Shaping a minibinder against the Neisseria DNA mimic DMP19

A tryptophan, set beside an arginine in a helix, is the landmark of a site rich in aromatic rings, amides and acidic side chains. The site belongs to a DNA mimic protein DMP19 C-terminal domain-containing protein from Neisseria, and the sequence shown may be just one domain of it.

Target sequence: MMNEQDQVEIFESLLQQTVDRLFDKYDGNFDRLDKQEQELVYIWRAEADIYNGGMLQFLCNWGFSAAETTCDILEKMKANRSAALIRQALETVTSEVQRVQKEGKVLKETWDIPKYLSLESENLLEDLDEQYWEDPDNLCQKGWQHYLS

The starting minibinder, 72 residues long: MSKKAIVRKKKNGYEFSPPITVDLLDYERFLRRVGPGIKKGKLTDEQLEEAIEAFYELLRKNGIDPSEVEFR

Structure prediction before any mutation:
């Protein structure tokens, strides 16, 4: 039987191969990917952004709809704790956006969000980042189980 | 520019202050080079040096002087 570390490494390789195909074969055109490939790219984007710049980086770069889709994917593959952390980050940021809008300010783009975050929301997002980084679901093992077993 | 990406440095990632604008495809290509290697603190010194070079290349491609960017 293949051990858990081997399963993790195989799934990580699948994520990388899918992103490589997106750029090398489809010139970055996401819509050319099939459904499974699109799900893998959602996972890869979340992993890359959250580990490089936290929840805020992921939400600002890819938007709220993409984050919800990613949570749905993670839940399907039984990475429920990771999905819950992203949903909490999404709720935190959504509440800040609603507050800013009630104050009459115009928020045109997701990348404008960081300049309006309260200190309390920033601290909560940092706490969620630290919990996600602990990898509570062993996410790539769950991905192997769902997509490759 | 019609697309923006914000890179945030955390304990094991990046944040720009002030935010900078880069092409989203260039940003995703940058992440492709540095991506999961940062995860769980697995970077060797050589991988970290390559990540820094990839980041400076991203800045140059987008016309951003590296001296205008502060790491936190």
């Amino acid at each position: 039987m293949m051990n858990e570390q081997d399963q993790v490494e195989i799934f990580e390789s699948l994520l990388q191969q899918t992103v490589d195909r997106l750029f090398d074969k489809y010139d970055g055109n996401f819509d050319r990917l099939d459904k499974q490939e699109q799900e893998l790219v959602y996972i890869w984007r979340a992993e890359a952004d959250i580990y490089n710049g936290g929840m805020l980086q992921f939400l600002c770069n890819w938007g709220f709809s993409a984050a919800e889709t990613t949570c749905d994917i993670l839940e399907k593959m039984k990475a429920n704790r990771s999905a819950a952390l992203i949903r909490q980050a999404l709720e935190t940021v959504t509440s800040e956006v609603q507050r800013v809008q009630k104050e009459g300010k115009v928020l045109k783009e997701t990348w404008d969000i960081p300049k309006y975050l309260s200190l309390e929301s920033e601290n909560l997002l940092e706490d969620l980042d630290e919990q996600y980084w602990e990898d509570p679901d062993n996410l790539c093992q769950k991905g192997w189980q769902h997509y490759l077993s | 520019m019609s697309k923006k990406a914000i890179v945030r440095k955390k304990k094991n990632g990046y944040e720009f202050s002030p935010p900078i604008t880069v092409d989203l495809l260039d940003y995703e290509r940058f992440l492709r080079r540095v991506g999961p290697g940062i995860k769980k603190g697995k970077l060797t010194d050589e991988q970290l040096e390559e990540a820094i070079e990839a980041f400076y290349e991203l800045l140059r491609k987008n016309g951003i002087d590296p001296s205008e960017v502060e790491f936190r």

Every structure here is predicted, and every verdict on binding is computed from those structures rather than measured. Each variant makes one or more swaps in the best binder so far, the incumbent, and is compared with it.

1. What happens when L31Q puts an amide in the binder's first helix? The swap is predicted to improve binding. L31 rests against target W44, A48 and N52, while Q31 keeps the first two contacts and hydrogen bonds to target D49. Glutamine probably suits this spot because it can lie along a ring while offering its polar tip to an acid. Elsewhere, binder K3 and I6 gain contacts and binder N12 leaves target W133. L31Q is carried forward.

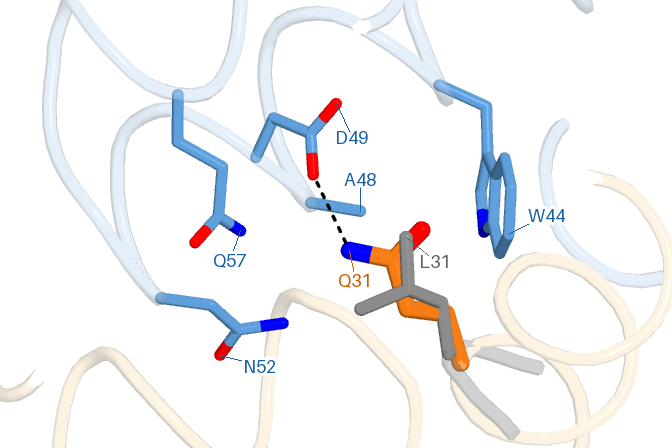
L31Q near target W44, A48 and D49, with the old side chain gray, the new one orange and target residues blue. The close-ups each come from a single predicted structure, whose polar contacts are dashed; the text goes by what most predictions agree on, which may be fewer bonds.

2. Can the same position take a positive charge, with Q31R? Predicted affinity decreases sharply. Glutamine fits against target W44 and A48 while bonding to D49, but arginine leaves the binder with no reliable placement. It may simply be too long for the space, despite the nearby acid.

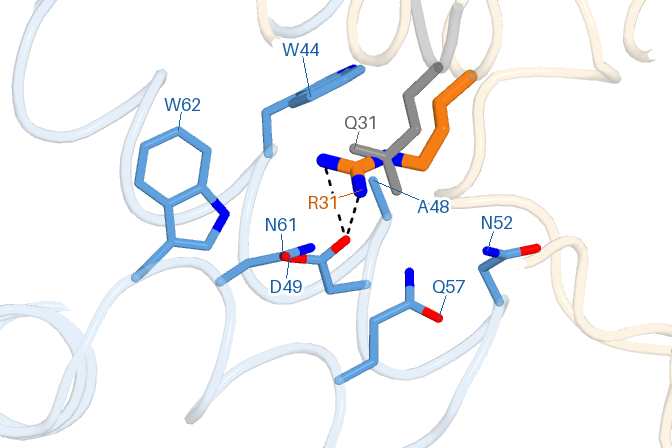
Q31R among target W44, A48, D49 and W62.

3. How does I20R, in a binder loop, fare? It scores far below the incumbent. I20 has no lasting contact with the target, and the variant's position is too uncertain for contacts to explain the drop.

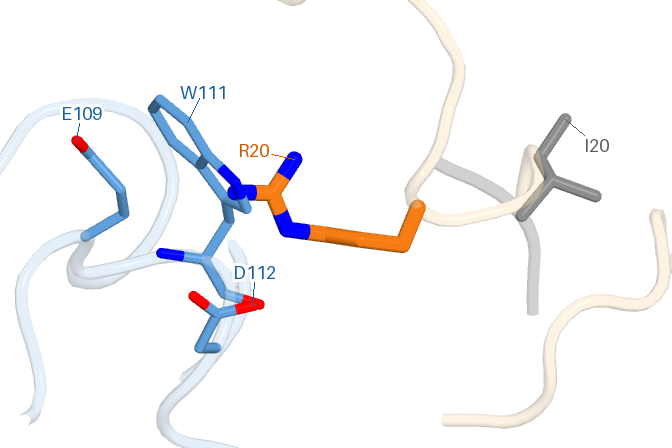
I20R laid onto the earlier design's pose, near target E109, W111 and D112.

4. What about arginine in another binder loop, with N12R? This is predicted to impair binding severely. N12 makes no steady contact in the incumbent, and the variant does not settle into a dependable complex, so the cause is unclear.

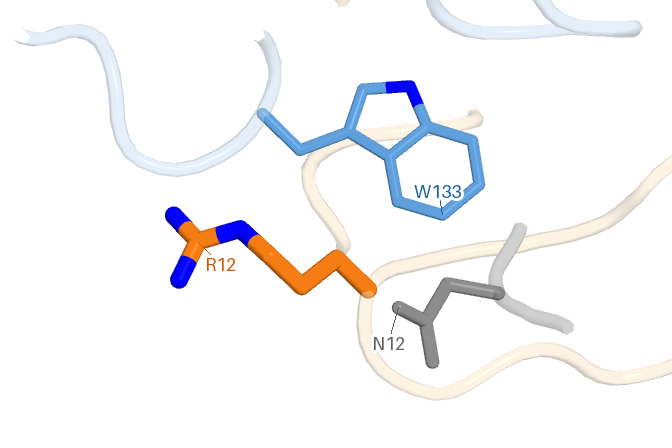
N12R beside target W133, with the variant laid onto the earlier design's pose.

5. What comes of pairing I20R with G35A? The pair is computed to be unfavorable. Binder G35, in the first helix, only grazes target Q16, and binder I20 has no regular partner. Without a trustworthy model of the new complex, neither swap's part can be traced.

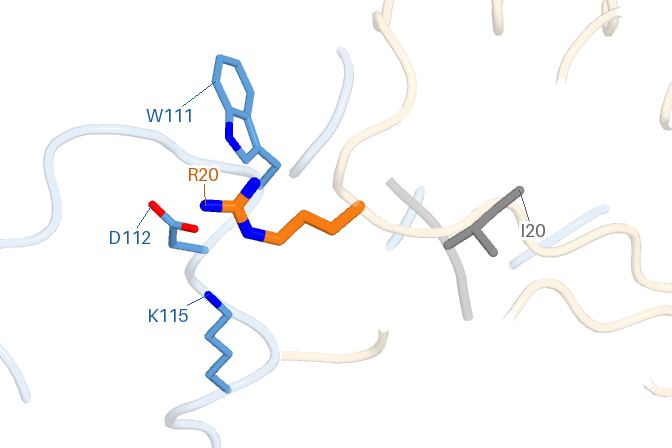
I20R laid onto the earlier design's pose, with target W111, D112 and K115.

6. How does the binder respond to R8K, R29Q and K40S together? Predicted affinity decreases. In the incumbent, R8 on the first strand hydrogen bonds to target G53 and Q57, R29 touches target F23, and K40 forms salt bridges with target E12 and E47. The variant cannot be placed with confidence. Losing the reach of R8 or the charge of K40 could matter, but no swap is isolated.

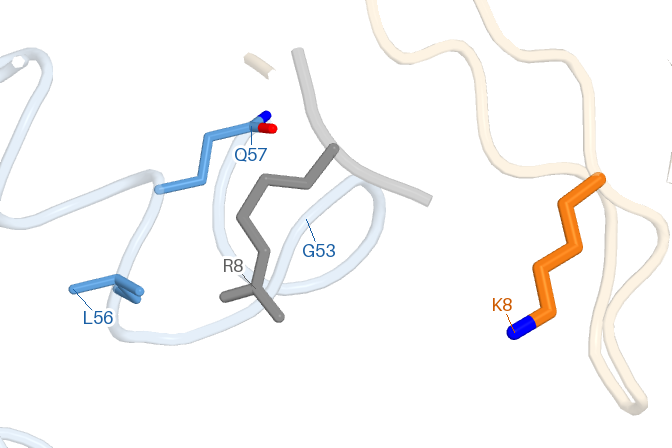
R8K laid onto the earlier design's pose, by target G53, L56 and Q57.

7. And if I20R comes with T21S and R29Q? This combination is predicted to boost binding. Where I20 had no partner, R20 lies against target W111 and forms salt bridges with target E109 and D112, a natural setting for a flat, positive group. Binder position 21 stays out of contact, and Q29 touches target F23 as R29 did. Binder E15 and F16 also engage target N52, while binder K4 and I6 lose contacts. Since I20R alone scores poorly, its effect seems to depend on its companions. All three swaps are kept.

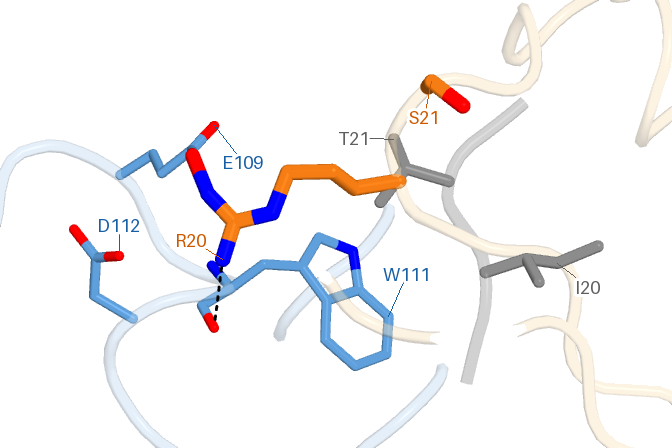
I20R and T21S near target E109, W111 and D112, with the old binder laid onto the new pose.

8. What do L24F and R32E do in the binder's first helix? They are predicted to diminish binding greatly, and no convincing complex emerges. L24 sits against target N61 and W62, while R32 stretches over target V19, F23 and W44 and pairs with target D20 and D24. A glutamate facing those acids would probably be repelled, though the bulkier phenylalanine may share the blame.

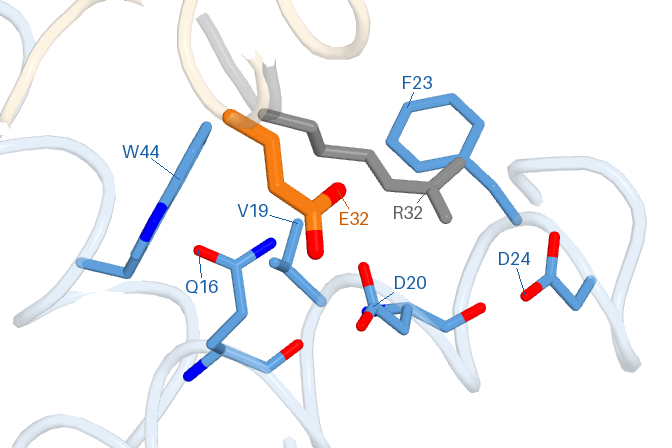
R32E laid onto the earlier design's pose, facing target D20, F23, D24 and W44.

9. How does N12R behave in the current incumbent? The variant scores below it. Unlike the asparagine, R12 reaches the target, lying against W133, bonding to its backbone and forming a salt bridge with E134. These gains do not explain the result, and they show that added contacts need not raise predicted affinity.

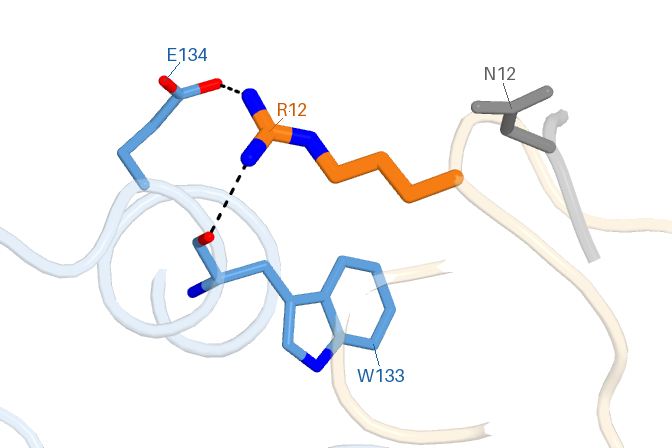
N12R next to target W133 and E134.

10. What follows from reversing a charge on the binder's second strand, with E15K? The swap is computed to be strongly unfavorable. E15 lies against target N52 and G53, whereas the lysine variant has no well-defined position. No salt bridge to the target is at stake, so the contacts leave the size of the loss unexplained.

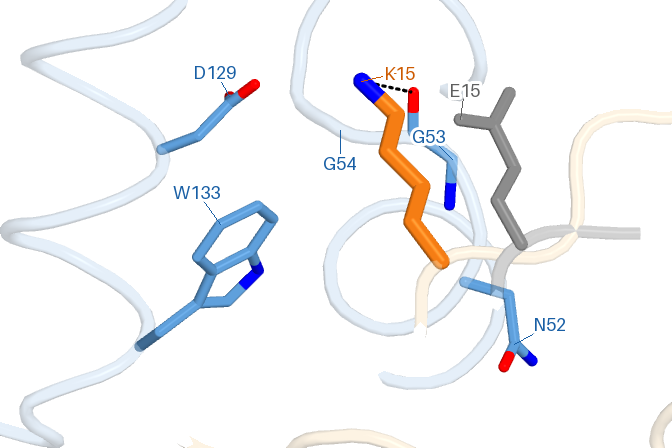
E15K with target N52, G53, D129 and W133.

11. Does it matter if L24G removes a side chain from the binder's helix? Yes, it is predicted to impair binding. Leucine covers part of target N61 and W62, and glycine holds on to neither. Lost nonpolar contact is a likely cause, and glycine may also loosen the helix.

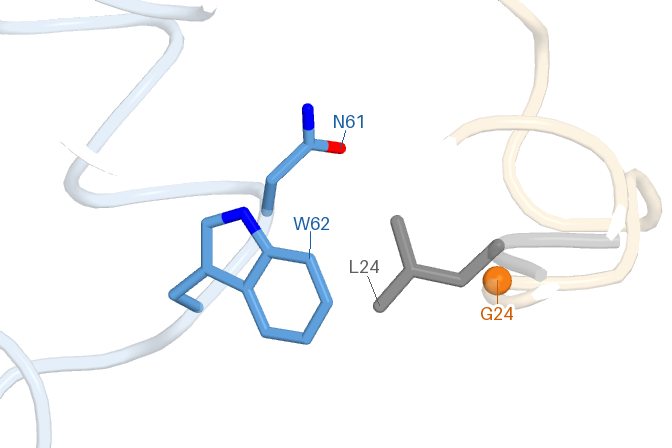
L24G opposite target N61 and W62.

12. What does R72E do at the binder's C-terminus? Predicted affinity increases. Neither side chain at this third-strand position makes steady contact with the target, so the interface offers no explanation. An effect on the binder's own fold or overall charge is possible. R72E joins the incumbent.

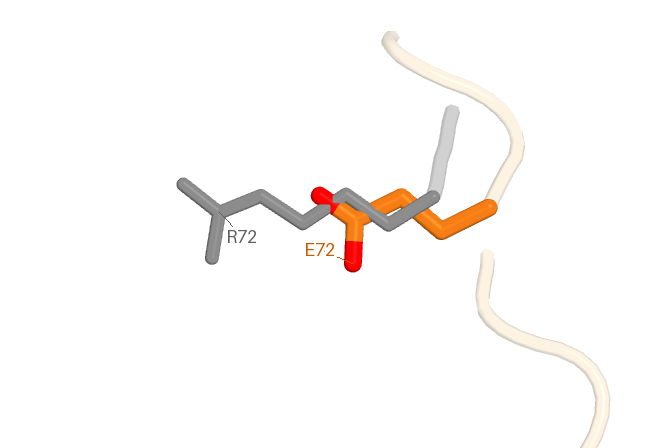
R72E, with no target residue close enough to be drawn.

13. How do the more hydrophobic residues of M1F, E15L and E28Y fare? The variant scores far below the incumbent. Binder F1 newly meets target N61, and L15 gives up target N52 while gaining L56, Q57 and W111. Y28 trades the salt bridge with target R45 for a hydrogen bond and exchanges target F23 for W44. The binder shifts, and its K10 and F16 lose their hydrogen bonds to target N52. That rearrangement may cost more than the new contacts return.

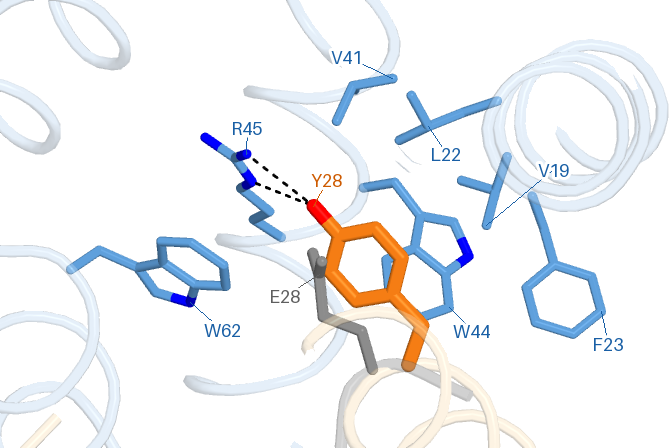
E28Y amid target F23, W44, R45 and W62.

14. Does a ring suit the binder's helix at I38F? The swap is computed to be unfavorable. I38 touches target N52, and F38 adds target Y51, but binder Q31 loses a hydrogen bond to the backbone of target A48. The larger side chain may nudge the helix out of its seat.

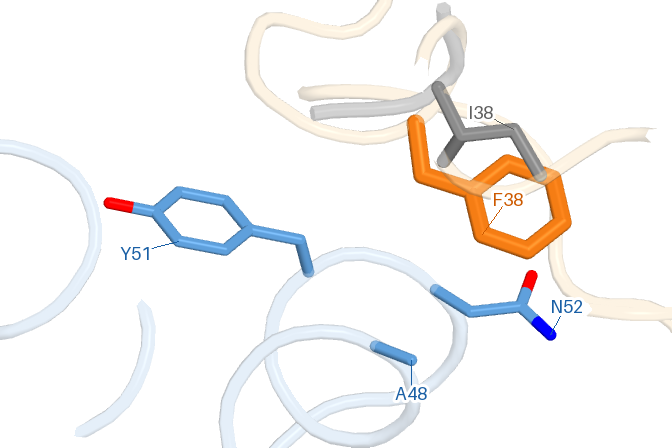
I38F alongside target A48, Y51 and N52.

15. What is the effect of R20E together with Q29R? Predicted affinity decreases steeply, and the binder's placement becomes uncertain. In the incumbent, R20 pairs with target E109 and leans on W111, while Q29 touches target F23. Repulsion between binder E20 and target E109 is a plausible cause, though this variant does not separate the swaps.

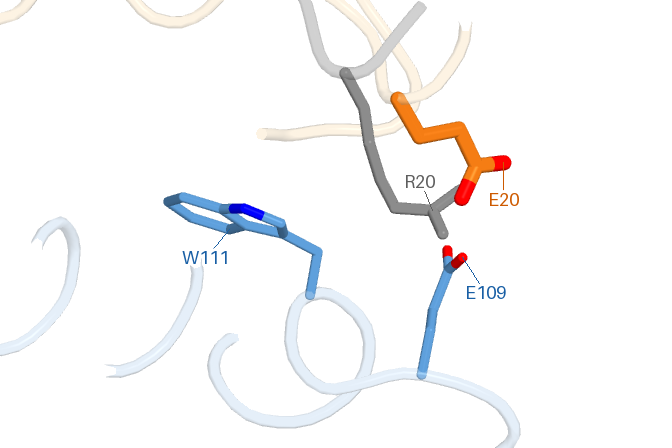
R20E near target E109 and W111.

16. What if L25N and E28Q bring two amides into the binder's helix? Together they are predicted to improve binding. N25 touches target F23 just as leucine did. Q28 keeps target F23 and W62, adds W44, and hydrogen bonds to R45 in place of the salt bridge. A neutral amide may be easier than a charge to bury among these rings, but the credit belongs to the pair. Both swaps are carried forward.

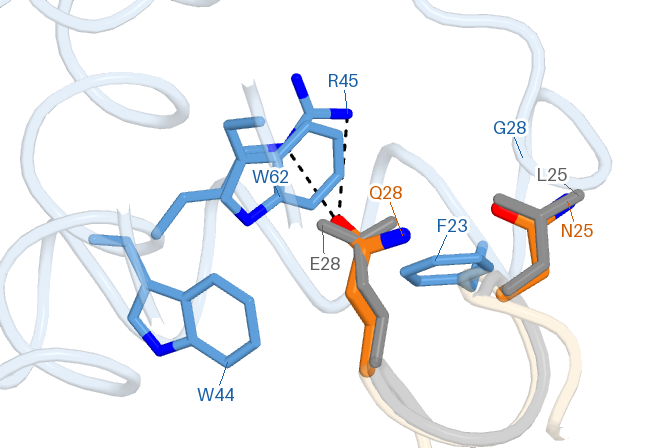
E28Q and L25N with target F23, W44, R45 and W62.

17. How does the binder take two neutral replacements, R20N and K39M? They are predicted to diminish binding markedly. N20 still touches target W111, but its link to target E109 becomes a hydrogen bond. M39 lies against target A48 and Y51, without the salt bridges K39 makes to target E12 and E47. The binder shifts, and its K40 picks up target E12 and Y51. The lost charge pairs probably outweigh that compensation.

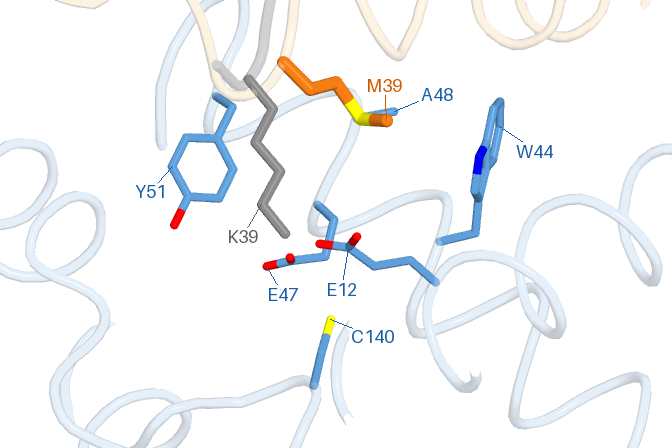
K39M near target E12, E47, A48 and Y51.

18. What does Q29R do on its own? Predicted affinity is essentially unchanged, and the incumbent stays. R29 keeps the contact with target F23 and adds a salt bridge to target D27, while binder R32 loses touch with target F23 and W44. The gain and loss may cancel. This also points to R20E as the likelier problem in variant 15, although the background differs.

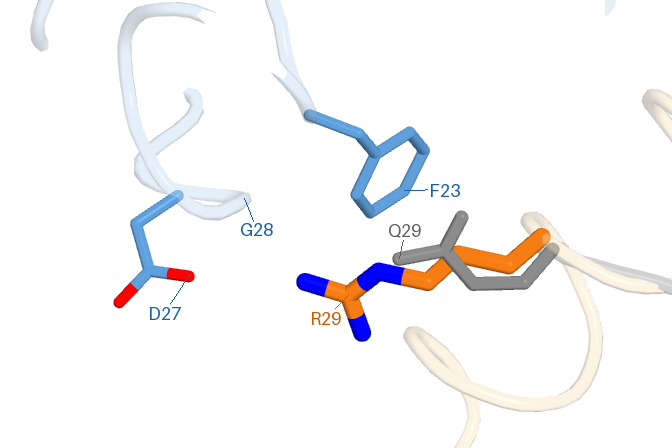
Q29R beside target F23, D27 and G28.

The best design overall is variant 16, which carries I20R, T21S, L25N, E28Q, R29Q, L31Q and R72E. Its predicted binding is far better than that of the starting design, and its interface is modelled with confidence.

Final sequence: MSKKAIVRKKKNGYEFSPPRSVDLNDYQQFQRRVGPGIKKGKLTDEQLEEAIEAFYELLRKNGIDPSEVEFE

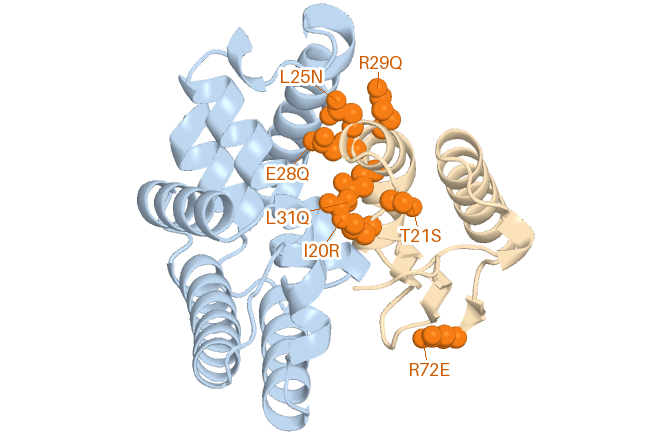
The whole final complex, with the target pale blue, the binder pale orange and side chains that differ from the start as orange spheres.

The predictions favor a binder helix that meets the target's aromatic patch with moderately sized, uncharged side chains. Binder Q31 lies on target W44 and bonds to D49, binder Q28 sits among target F23, W44 and W62 while bonding to R45, and binder L24 covers target N61 and W62. Single swaps support Q31 and L24, whereas Q28 is tested only alongside N25. Binder position 29 accepts glutamine or arginine. Target N52 is a hub, receiving hydrogen bonds from binder K10, Y27 and the F16 backbone, with binder E15 and I38 resting against it.

Around this core, the predictions favor long, positive side chains facing particular acids: binder R32 at target D20 and D24, binder K39 at target E12 and E47, and binder R20 at target E109. That evidence comes from combined swaps, and R20 is favorable only in some company. The predictions argue against removing those charges, but also against adding positive charge at binder positions 12, 15 or 31, stripping the side chain from position 24, or placing phenylalanine at position 38.